# Side-chain replacements in a nanobody directed at a LexA repressor domain

The target is a LexA repressor DNA-binding domain-containing protein from Hyphomicrobiales.

Target sequence: MTGGLTHQQADTLRFIQAFITESGGAGPSYDEIKDALGLASKSGVNRLLKALEERGRIRRLPHRARAIEIIRGV

Starting nanobody (VHH), numbered sequentially along the chain: QVQLVESGGGLVQAGGSLRLSCAASGLTSSIFAMGWFRQAPGKEREFVAAIFLSGITSYADSVKGRFTISRDNSKNTQYLQMNSLKPEDTAVYYCAAKARSPRRPGSVEDYWGQGTQVTVSS

Predicted complex (target, then binder):
Amino acid sequence: MTGGLTHQQADTLRFIQAFITESGGAGPSYDEIKDALGLASKSGVNRLLKALEERGRIRRLPHRARAIEIIRGV
Amino acid sequence: QVQLVESGGGLVQAGGSLRLSCAASGLTSSIFAMGWFRQAPGKEREFVAAIFLSGITSYADSVKGRFTISRDNSKNTQYLQMNSLKPEDTAVYYCAAKARSPRRPGSVEDYWGQGTQVTVSS
Repeated sequence: MTGGLTHQQADTLRFIQAFITESGGAGPSYDEIKDALGLASKSGVNRLLKALEERGRIRRLPHRARAIEIIRGV
Repeated sequence: QVQLVESGGGLVQAGGSLRLSCAASGLTSSIFAMGWFRQAPGKEREFVAAIFLSGITSYADSVKGRFTISRDNSKNTQYLQMNSLKPEDTAVYYCAAKARSPRRPGSVEDYWGQGTQVTVSS
């Protein structure tokens, strides 16, 4: 287990990381995450992102499009 | 600046298979992801599958295990192999691509094909 993440949380992080890497630095939108994970709504996306934030794996910048970033280790 | 052309749609019986193709042309060097969405009558367009340049894939839960997306980077072409088709898969399938923006670094441009009809009869 990657730091105790659920399979869905790990899939979410993997998708975010791949999107950022391949786009040259752009974070995925909430709709893109919702679509990739097969979720019915953005509220499910927000819960997953909150869980990843609480575990120190991502950060989200308010009021900025595509503002999800991967937190690197120290 | 990028054009996408789908092919391979048609009529097939339930349990059958189809393979969709989507070829990209134009300024294709900035494309980092390609994929498929679909829209059935009376429903919203929904995500089906995507593939990154690196080969990493993602799928909607409704198609996992039945559909496979693949990519031939030398041809800027992606494929959707659809097996074990169900009447519920009946929809217009749209090719999509995401490209890095040359004018706004850190931005993403979205491109769409015109769609190809897939009809699955019982």

All structures and binding effects described here are inferred by computation rather than measured.

## 1. S58G

With S58G in CDR2, affinity for the target will probably increase over that of the starting design. The binder's Ser58 only grazes target Phe15 and Ala36, and glycine is similarly marginal beside Asp35 and Ala36. The larger changes occur nearby: binder Leu53 gains packing and a backbone hydrogen bond with target Glu22, and binder Ile56 reaches Phe15, while binder Phe52 releases Ala18 and Glu22. Removing the side chain may let the loop settle differently. This candidate becomes the baseline.

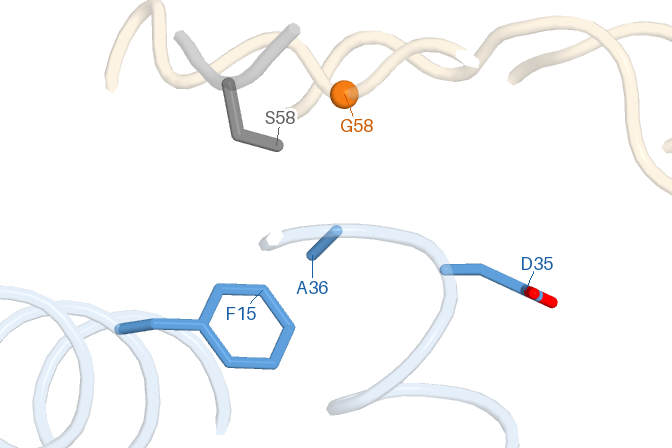
S58G beside target Phe15, Asp35 and Ala36, with the old side chain in gray, the new residue in orange and target residues in blue. In every panel, a dashed line is a polar contact in that particular model; the discussion ignores those that don't recur across predictions.

## 2. F52M/L53F/I56M

Upon F52M/L53F/I56M, all in CDR2, the complex is predicted to form about as readily as with the baseline. Met52 extends its position's contacts from target Phe15 and Phe19 to Ala18 and Glu22, and Met56 adds Arg14 and Ala18. Phe53 keeps the backbone hydrogen bond to target Glu22 but loses the packing against it. Flexible hydrophobic side chains appear tolerated on this helical face, although gains and losses may cancel. The baseline is unchanged.

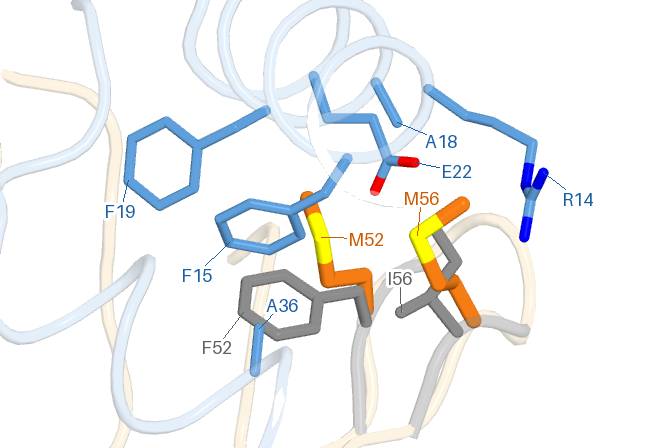
F52M and I56M with target Arg14, Phe15, Ala18, Phe19, Glu22 and Ala36.

## 3. F32N

F32N, in CDR1, counts as a loss for predicted binding. The binder's Phe32 lies against target Phe19, Glu22 and Ser23. With asparagine the nanobody adopts another pose, in which Asn32 hydrogen-bonds to the backbone of target Asp35 and rests on Leu37 and Gly38. A small amide probably cannot supply the broad nonpolar surface that holds the original arrangement, and Phe32 is retained.

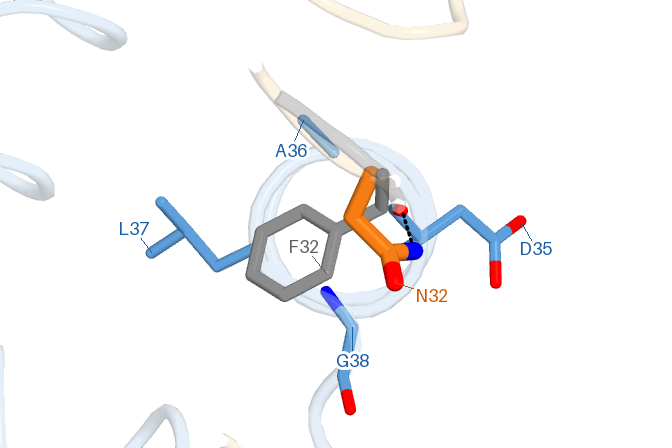
F32N with target Asp35, Ala36, Leu37 and Gly38, the two binders superposed.

## 4. R100N

In the event of R100N, in CDR3, affinity will probably fall sharply. The binder's Arg100 hydrogen-bonds to the backbone of target Glu22 and packs against Ser23. Asparagine preserves the bond but loses the packing, and binder Leu53 also ceases to pack on Glu22. The bond alone thus seems insufficient, and arginine's length or charge may matter at the end of this helix. Arg100 stays.

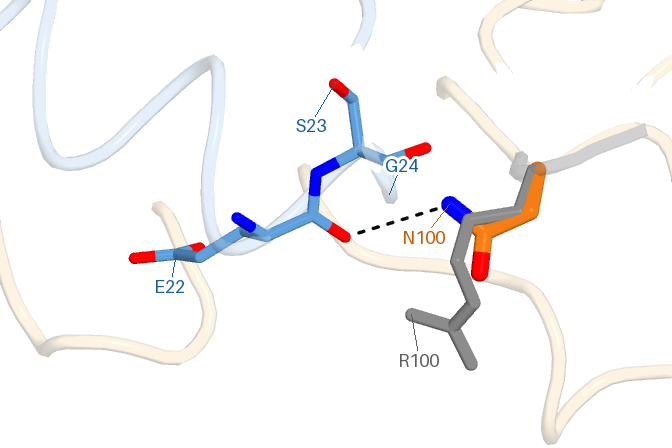
R100N near target Glu22, Ser23 and Gly24.

## 5. F52L/R103Y/G106R

Upon F52L/R103Y/G106R, the modelled complex forms more readily. In CDR2, Leu52 covers target Ala18 and Glu22 as well as the Phe15 and Phe19 contacted by phenylalanine, and binder Ile56 gains Arg14. In CDR3, Gly106 only skims the target, whereas Arg106 packs on its Gly25 and Ala26 and forms a salt bridge with Glu69, although it approaches the like-charged Arg64. Position 103 has no steady contact in either form. Closer hydrophobic fit and added reach are both plausible causes, but this comparison cannot separate them. All three replacements enter the baseline.

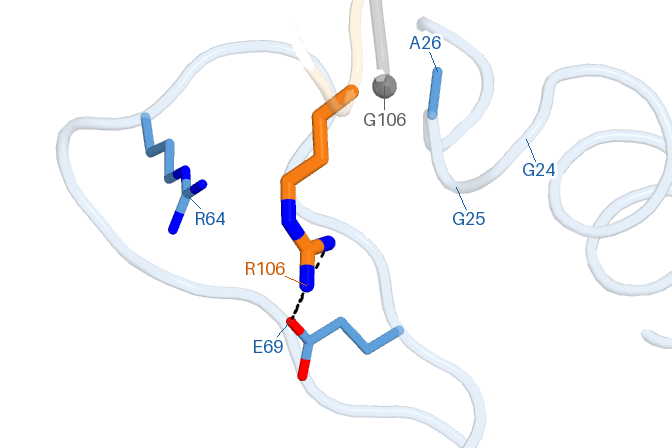
G106R with target Gly24, Gly25, Ala26, Arg64 and Glu69.

## 6. I56D

I56D, in CDR2, amounts to a heavy loss for predicted binding. The binder's Ile56 packs against target Arg14, so aspartate might seem a natural salt-bridge partner, yet the candidate has no reliable placement on the target. Arginine also offers a nonpolar stem, and target Phe15 and Ala18 lie close by. A short, charged group is probably costly to bury in these surroundings. Ile56 is kept.

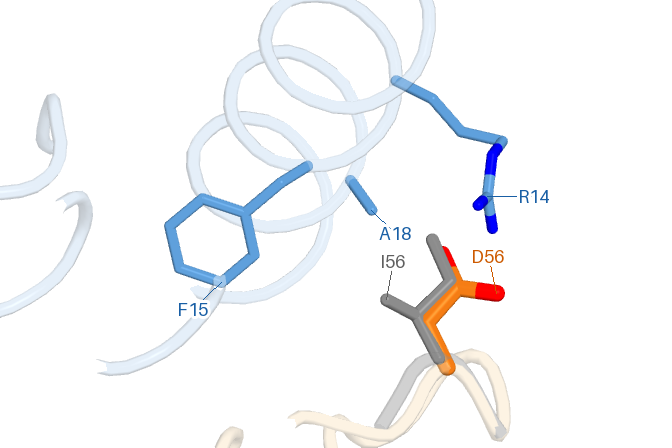
I56D with target Arg14, Phe15 and Ala18, the two binders superposed.

## 7. V108N

With V108N in CDR3, affinity is expected to decrease. The binder's Val108 packs against target Arg66, and asparagine exchanges this contact for a hydrogen bond to the same residue. Because both polar groups must give up water to pair, the bond may return less than the nonpolar packing it replaces. The baseline keeps valine.

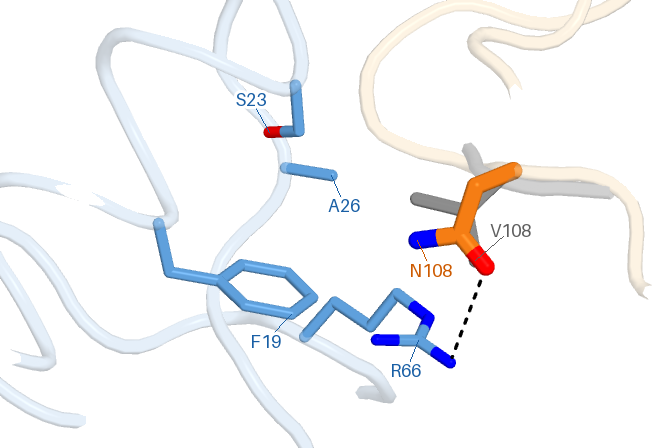
V108N among target Phe19, Ser23, Ala26 and Arg66.

## 8. F32Y

Upon F32Y, the complex is predicted to form much less readily. The binder's Tyr32 contacts target Phe19, Glu22 and Ser23 just as phenylalanine does, so the contacts do not explain the result. The added hydroxyl may be crowded, or buried without a partner. Even this conservative replacement is not carried forward.

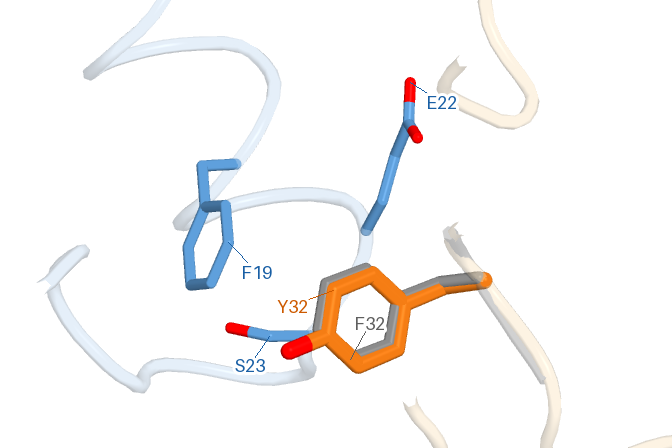
F32Y against target Phe19, Glu22 and Ser23.

## 9. L53F/Y59I/R100H

L53F/Y59I/R100H is a setback for predicted binding. In CDR2, Phe53 keeps its backbone bond to target Glu22 without leucine's packing, and position 59 remains peripheral, near target Asp35 and Gly38. In CDR3, His100 packs on target Ser23 but lacks the bond to the Glu22 backbone, while binder Arg106 loses Gly25. Histidine and asparagine thus each reproduce only part of Arg100's role, although the loss here cannot be assigned to one replacement. The baseline stands.

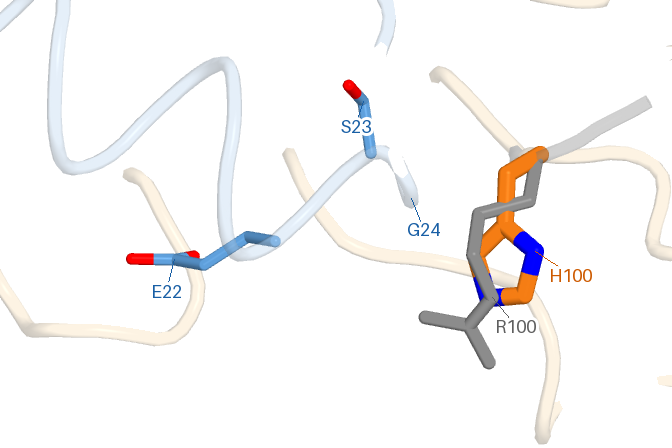
R100H near target Glu22, Ser23 and Gly24.

## 10. F32T

In the event of F32T, affinity will probably drop steeply. The binder's Phe32 spans target Phe19, Glu22 and Ser23, whereas the threonine candidate yields no dependable pose. A short, partly polar side chain presumably leaves this patch uncovered. Together with the asparagine and tyrosine results, this suggests a need for both the size and the nonpolar character of phenylalanine, which is retained.

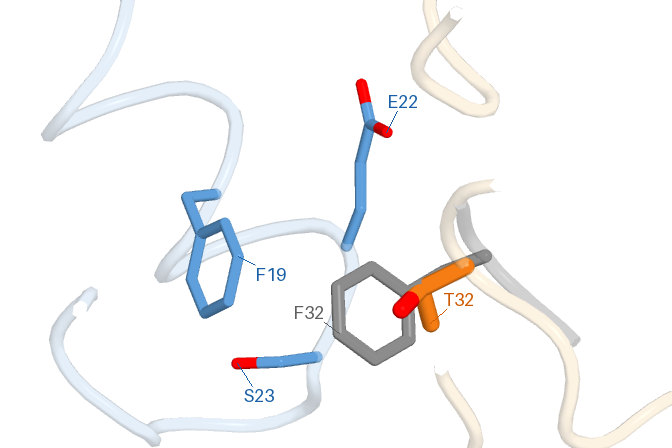
F32T with target Phe19, Glu22 and Ser23, the two binders superposed.

## 11. A33Y

Upon A33Y, in CDR1, the complex is expected to form more readily. The binder's Ala33 has no steady target contact, and tyrosine only brushes target Phe19, while binder Lys98 stops packing on that residue. These changes do not readily account for the gain. The ring may fill space at the interface or support the neighbouring loops. Tyr33 joins the baseline.

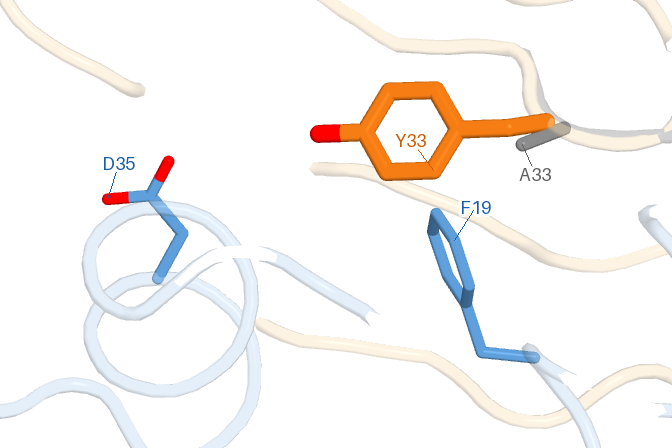
A33Y with target Phe19 and Asp35.

## 12. F32V/L52S/Y59P

F32V/L52S/Y59P represents a major loss for predicted binding. No convincing complex emerges. Valine and serine shrink the binder's Phe32 and Leu52, which together cover the target helix from Phe15 to Ser23, and proline may distort the backbone at the otherwise peripheral position 59. Reduced hydrophobic coverage is a likely cause, but the individual effects are unresolved. None of these replacements is kept.

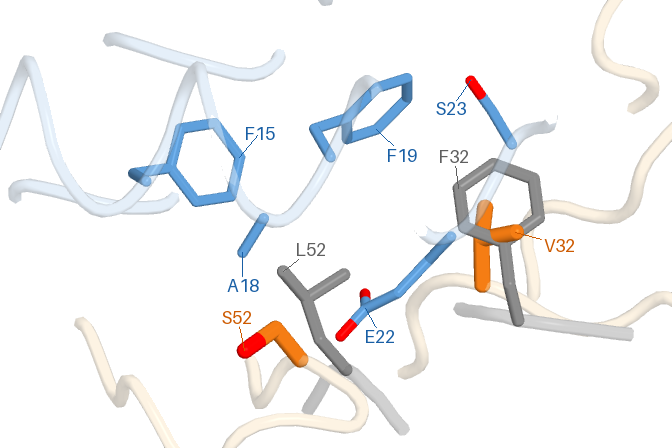
F32V and L52S with target Phe15, Ala18, Phe19, Glu22 and Ser23.

## 13. F32N/I56Y/V108L

With F32N/I56Y/V108L, affinity will probably decrease greatly. Asn32 stays beside target Glu22 and Ser23 but loses Phe19, and Tyr56 packs on Phe15 instead of Arg14. Leu108 adds target Phe19 to its contact with Arg66, and binder Arg106 gains packing on Arg64 and a bond to the Gly25 backbone. These additions do not compensate. F32N is unfavorable alone on an earlier baseline and probably contributes here, though the other replacements may too. The baseline is unchanged.

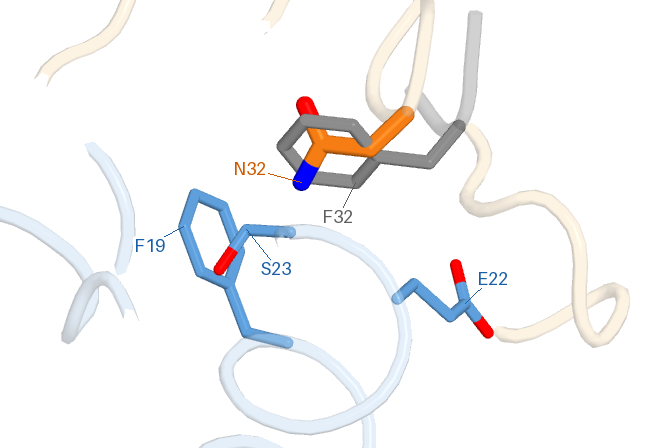
F32N beside target Phe19, Glu22 and Ser23.

## 14. L52R

Upon L52R, the modelled complex forms far less readily. The binder's Arg52 makes a salt bridge with target Glu22 and still touches Phe15, but gives up leucine's contacts with Ala18 and Phe19. Binder Leu53 also loses its packing and backbone bond to Glu22, and Ile56 leaves target Arg14. The ion pair appears to come at the expense of the whole CDR2 fit, so Leu52 remains.

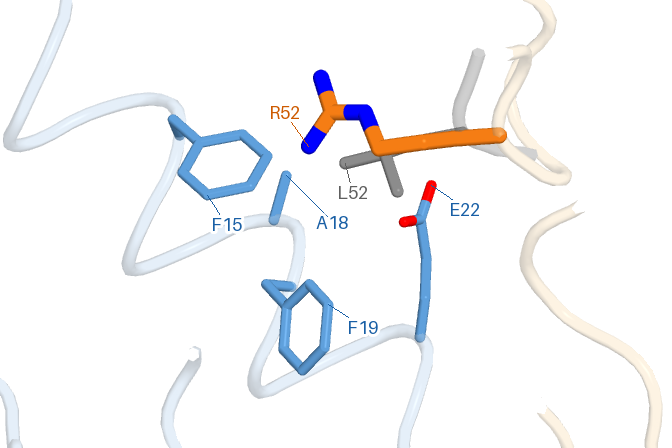
L52R with target Phe15, Ala18, Phe19 and Glu22.

## 15. L53H

L53H is essentially neutral for predicted binding. The binder's His53 loses leucine's packing against target Glu22 but preserves the backbone hydrogen bond, as Phe53 does in earlier candidates. The main chain therefore seems to matter more than the side chain at this position. With no clear gain, the baseline keeps Leu53.

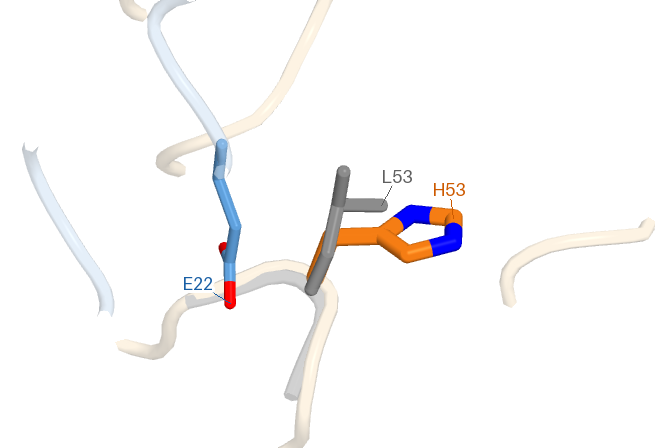
L53H beside target Glu22.

## 16. Y33L/L52F/R106G

In the event of Y33L/L52F/R106G, affinity is expected to fall substantially. Leu33 packs on target Phe19 more fully than tyrosine does, Phe52 contacts the same residues as leucine, and binder Phe47 and Lys98 gain Ala36 and Phe19, respectively. However, Gly106 gives up arginine's packing on target Gly25, and binder Leu53 no longer packs on Glu22. Added contacts evidently need not mean a better fit, and no single replacement can be blamed from this comparison. The baseline stands.

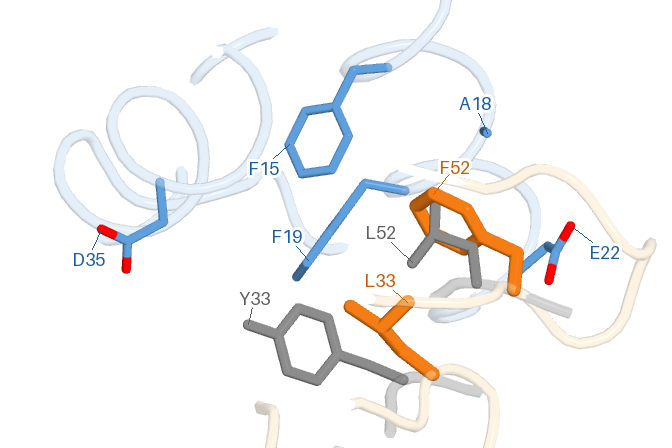
L52F and Y33L with target Phe15, Ala18, Phe19, Glu22 and Asp35.

## 17. L52H

Upon L52H, the complex is predicted to form less readily. The binder's His52 retains target Phe15 and Phe19 but loses Ala18 and Glu22, while binder Ile56 picks up Phe15. A flat, polar ring probably matches this largely hydrophobic surface less well than branched leucine, which is retained.

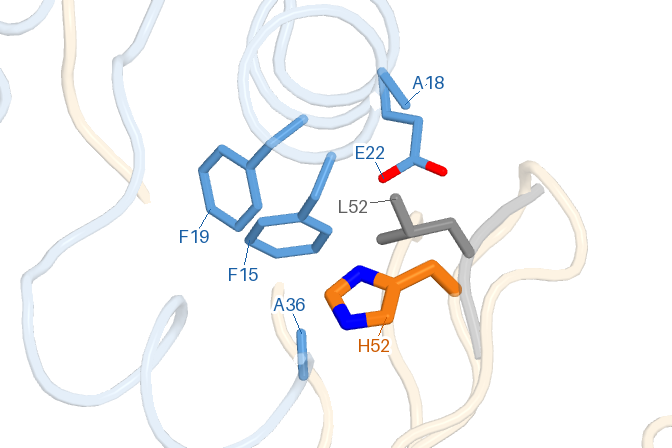
L52H with target Phe15, Ala18, Phe19, Glu22 and Ala36.

## 18. L52Y/G58S/R106Y

L52Y/G58S/R106Y registers as a severe loss for predicted binding. The candidate has no trustworthy pose, so its contacts cannot be interpreted. It places a bulky ring where the binder's Leu52 meets the target helix, reverses the favorable S58G, and removes the arginine lying on target Gly25. Any of these could contribute, and none is adopted.

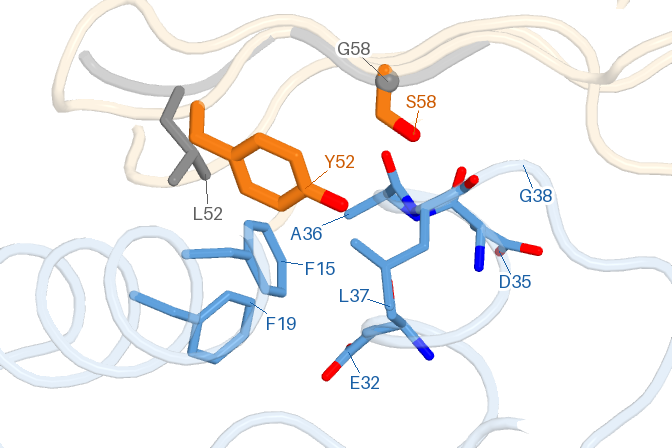
L52Y and G58S with target Phe15, Phe19, Glu32, Asp35, Ala36, Leu37 and Gly38, the two binders superposed.

## 19. L52F

With L52F alone, affinity will probably decrease markedly. Like leucine, the binder's Phe52 contacts target Phe15, Ala18, Phe19 and Glu22, but its surroundings shift. Binder Tyr33 now packs on Phe15 and Phe19, and Lys98 on Phe19, while Leu53, Ile56 and Arg106 lose their packing on target Glu22, Arg14 and Gly25, respectively. The larger ring may reseat the nanobody unfavorably. Although phenylalanine is the starting residue, leucine is clearly preferred in this background and is kept.

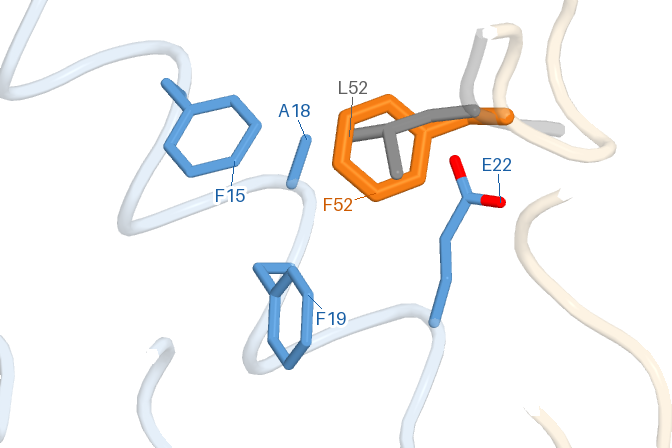
L52F against target Phe15, Ala18, Phe19 and Glu22.

## The resulting design and the target's preferences

The best design is candidate 11, which carries A33Y/F52L/S58G/R103Y/G106R. It is predicted to bind far better than the starting nanobody, and its interface is modelled with confidence.

Final sequence: QVQLVESGGGLVQAGGSLRLSCAASGLTSSIFYMGWFRQAPGKEREFVAAILLSGITGYADSVKGRFTISRDNSKNTQYLQMNSLKPEDTAVYYCAAKARSPYRPRSVEDYWGQGTQVTVSS

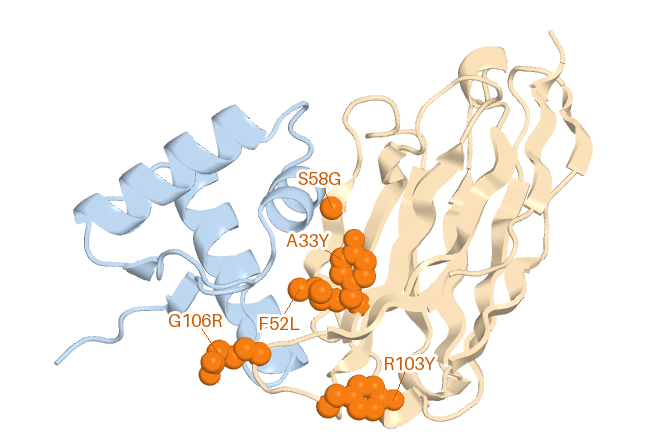
The whole final complex, with the target in pale blue, the binder in pale orange and side chains that differ from the start as orange spheres.

The predictions favor close hydrophobic coverage of the target helix running from Arg14 to Ser23. On the binder, this means phenylalanine at 32 against target Phe19, Glu22 and Ser23, a medium-sized aliphatic residue such as leucine at 52 over Phe15, Ala18 and Phe19, and a nonpolar residue at 56 beside Arg14. Target Glu22 is the main polar partner, bonding with the backbone of binder Leu53, with Ser54 and, through its own backbone, with Arg100. Position 100 favors arginine's long side chain, whereas 53 tolerates some variation.

Around this core, the predictions favor binder Gly58, Tyr33 and a nonpolar Val108 against target Arg66. Binder Phe47 packs on target Asp35 and Lys98 forms a salt bridge with Glu32, although neither position is varied. Arg106, which lies on target Gly25, and Tyr103 enter only in combination, so their separate value is uncertain.

The predictions disfavor shrinking or hydroxylating binder Phe32, placing a ring or a positive charge at 52 in the final background, and shortening Arg100. They also argue against trading nonpolar packing at 52, 56 or 108 for a polar or charged group, even when the neighbouring target residue appears to offer a complementary partner.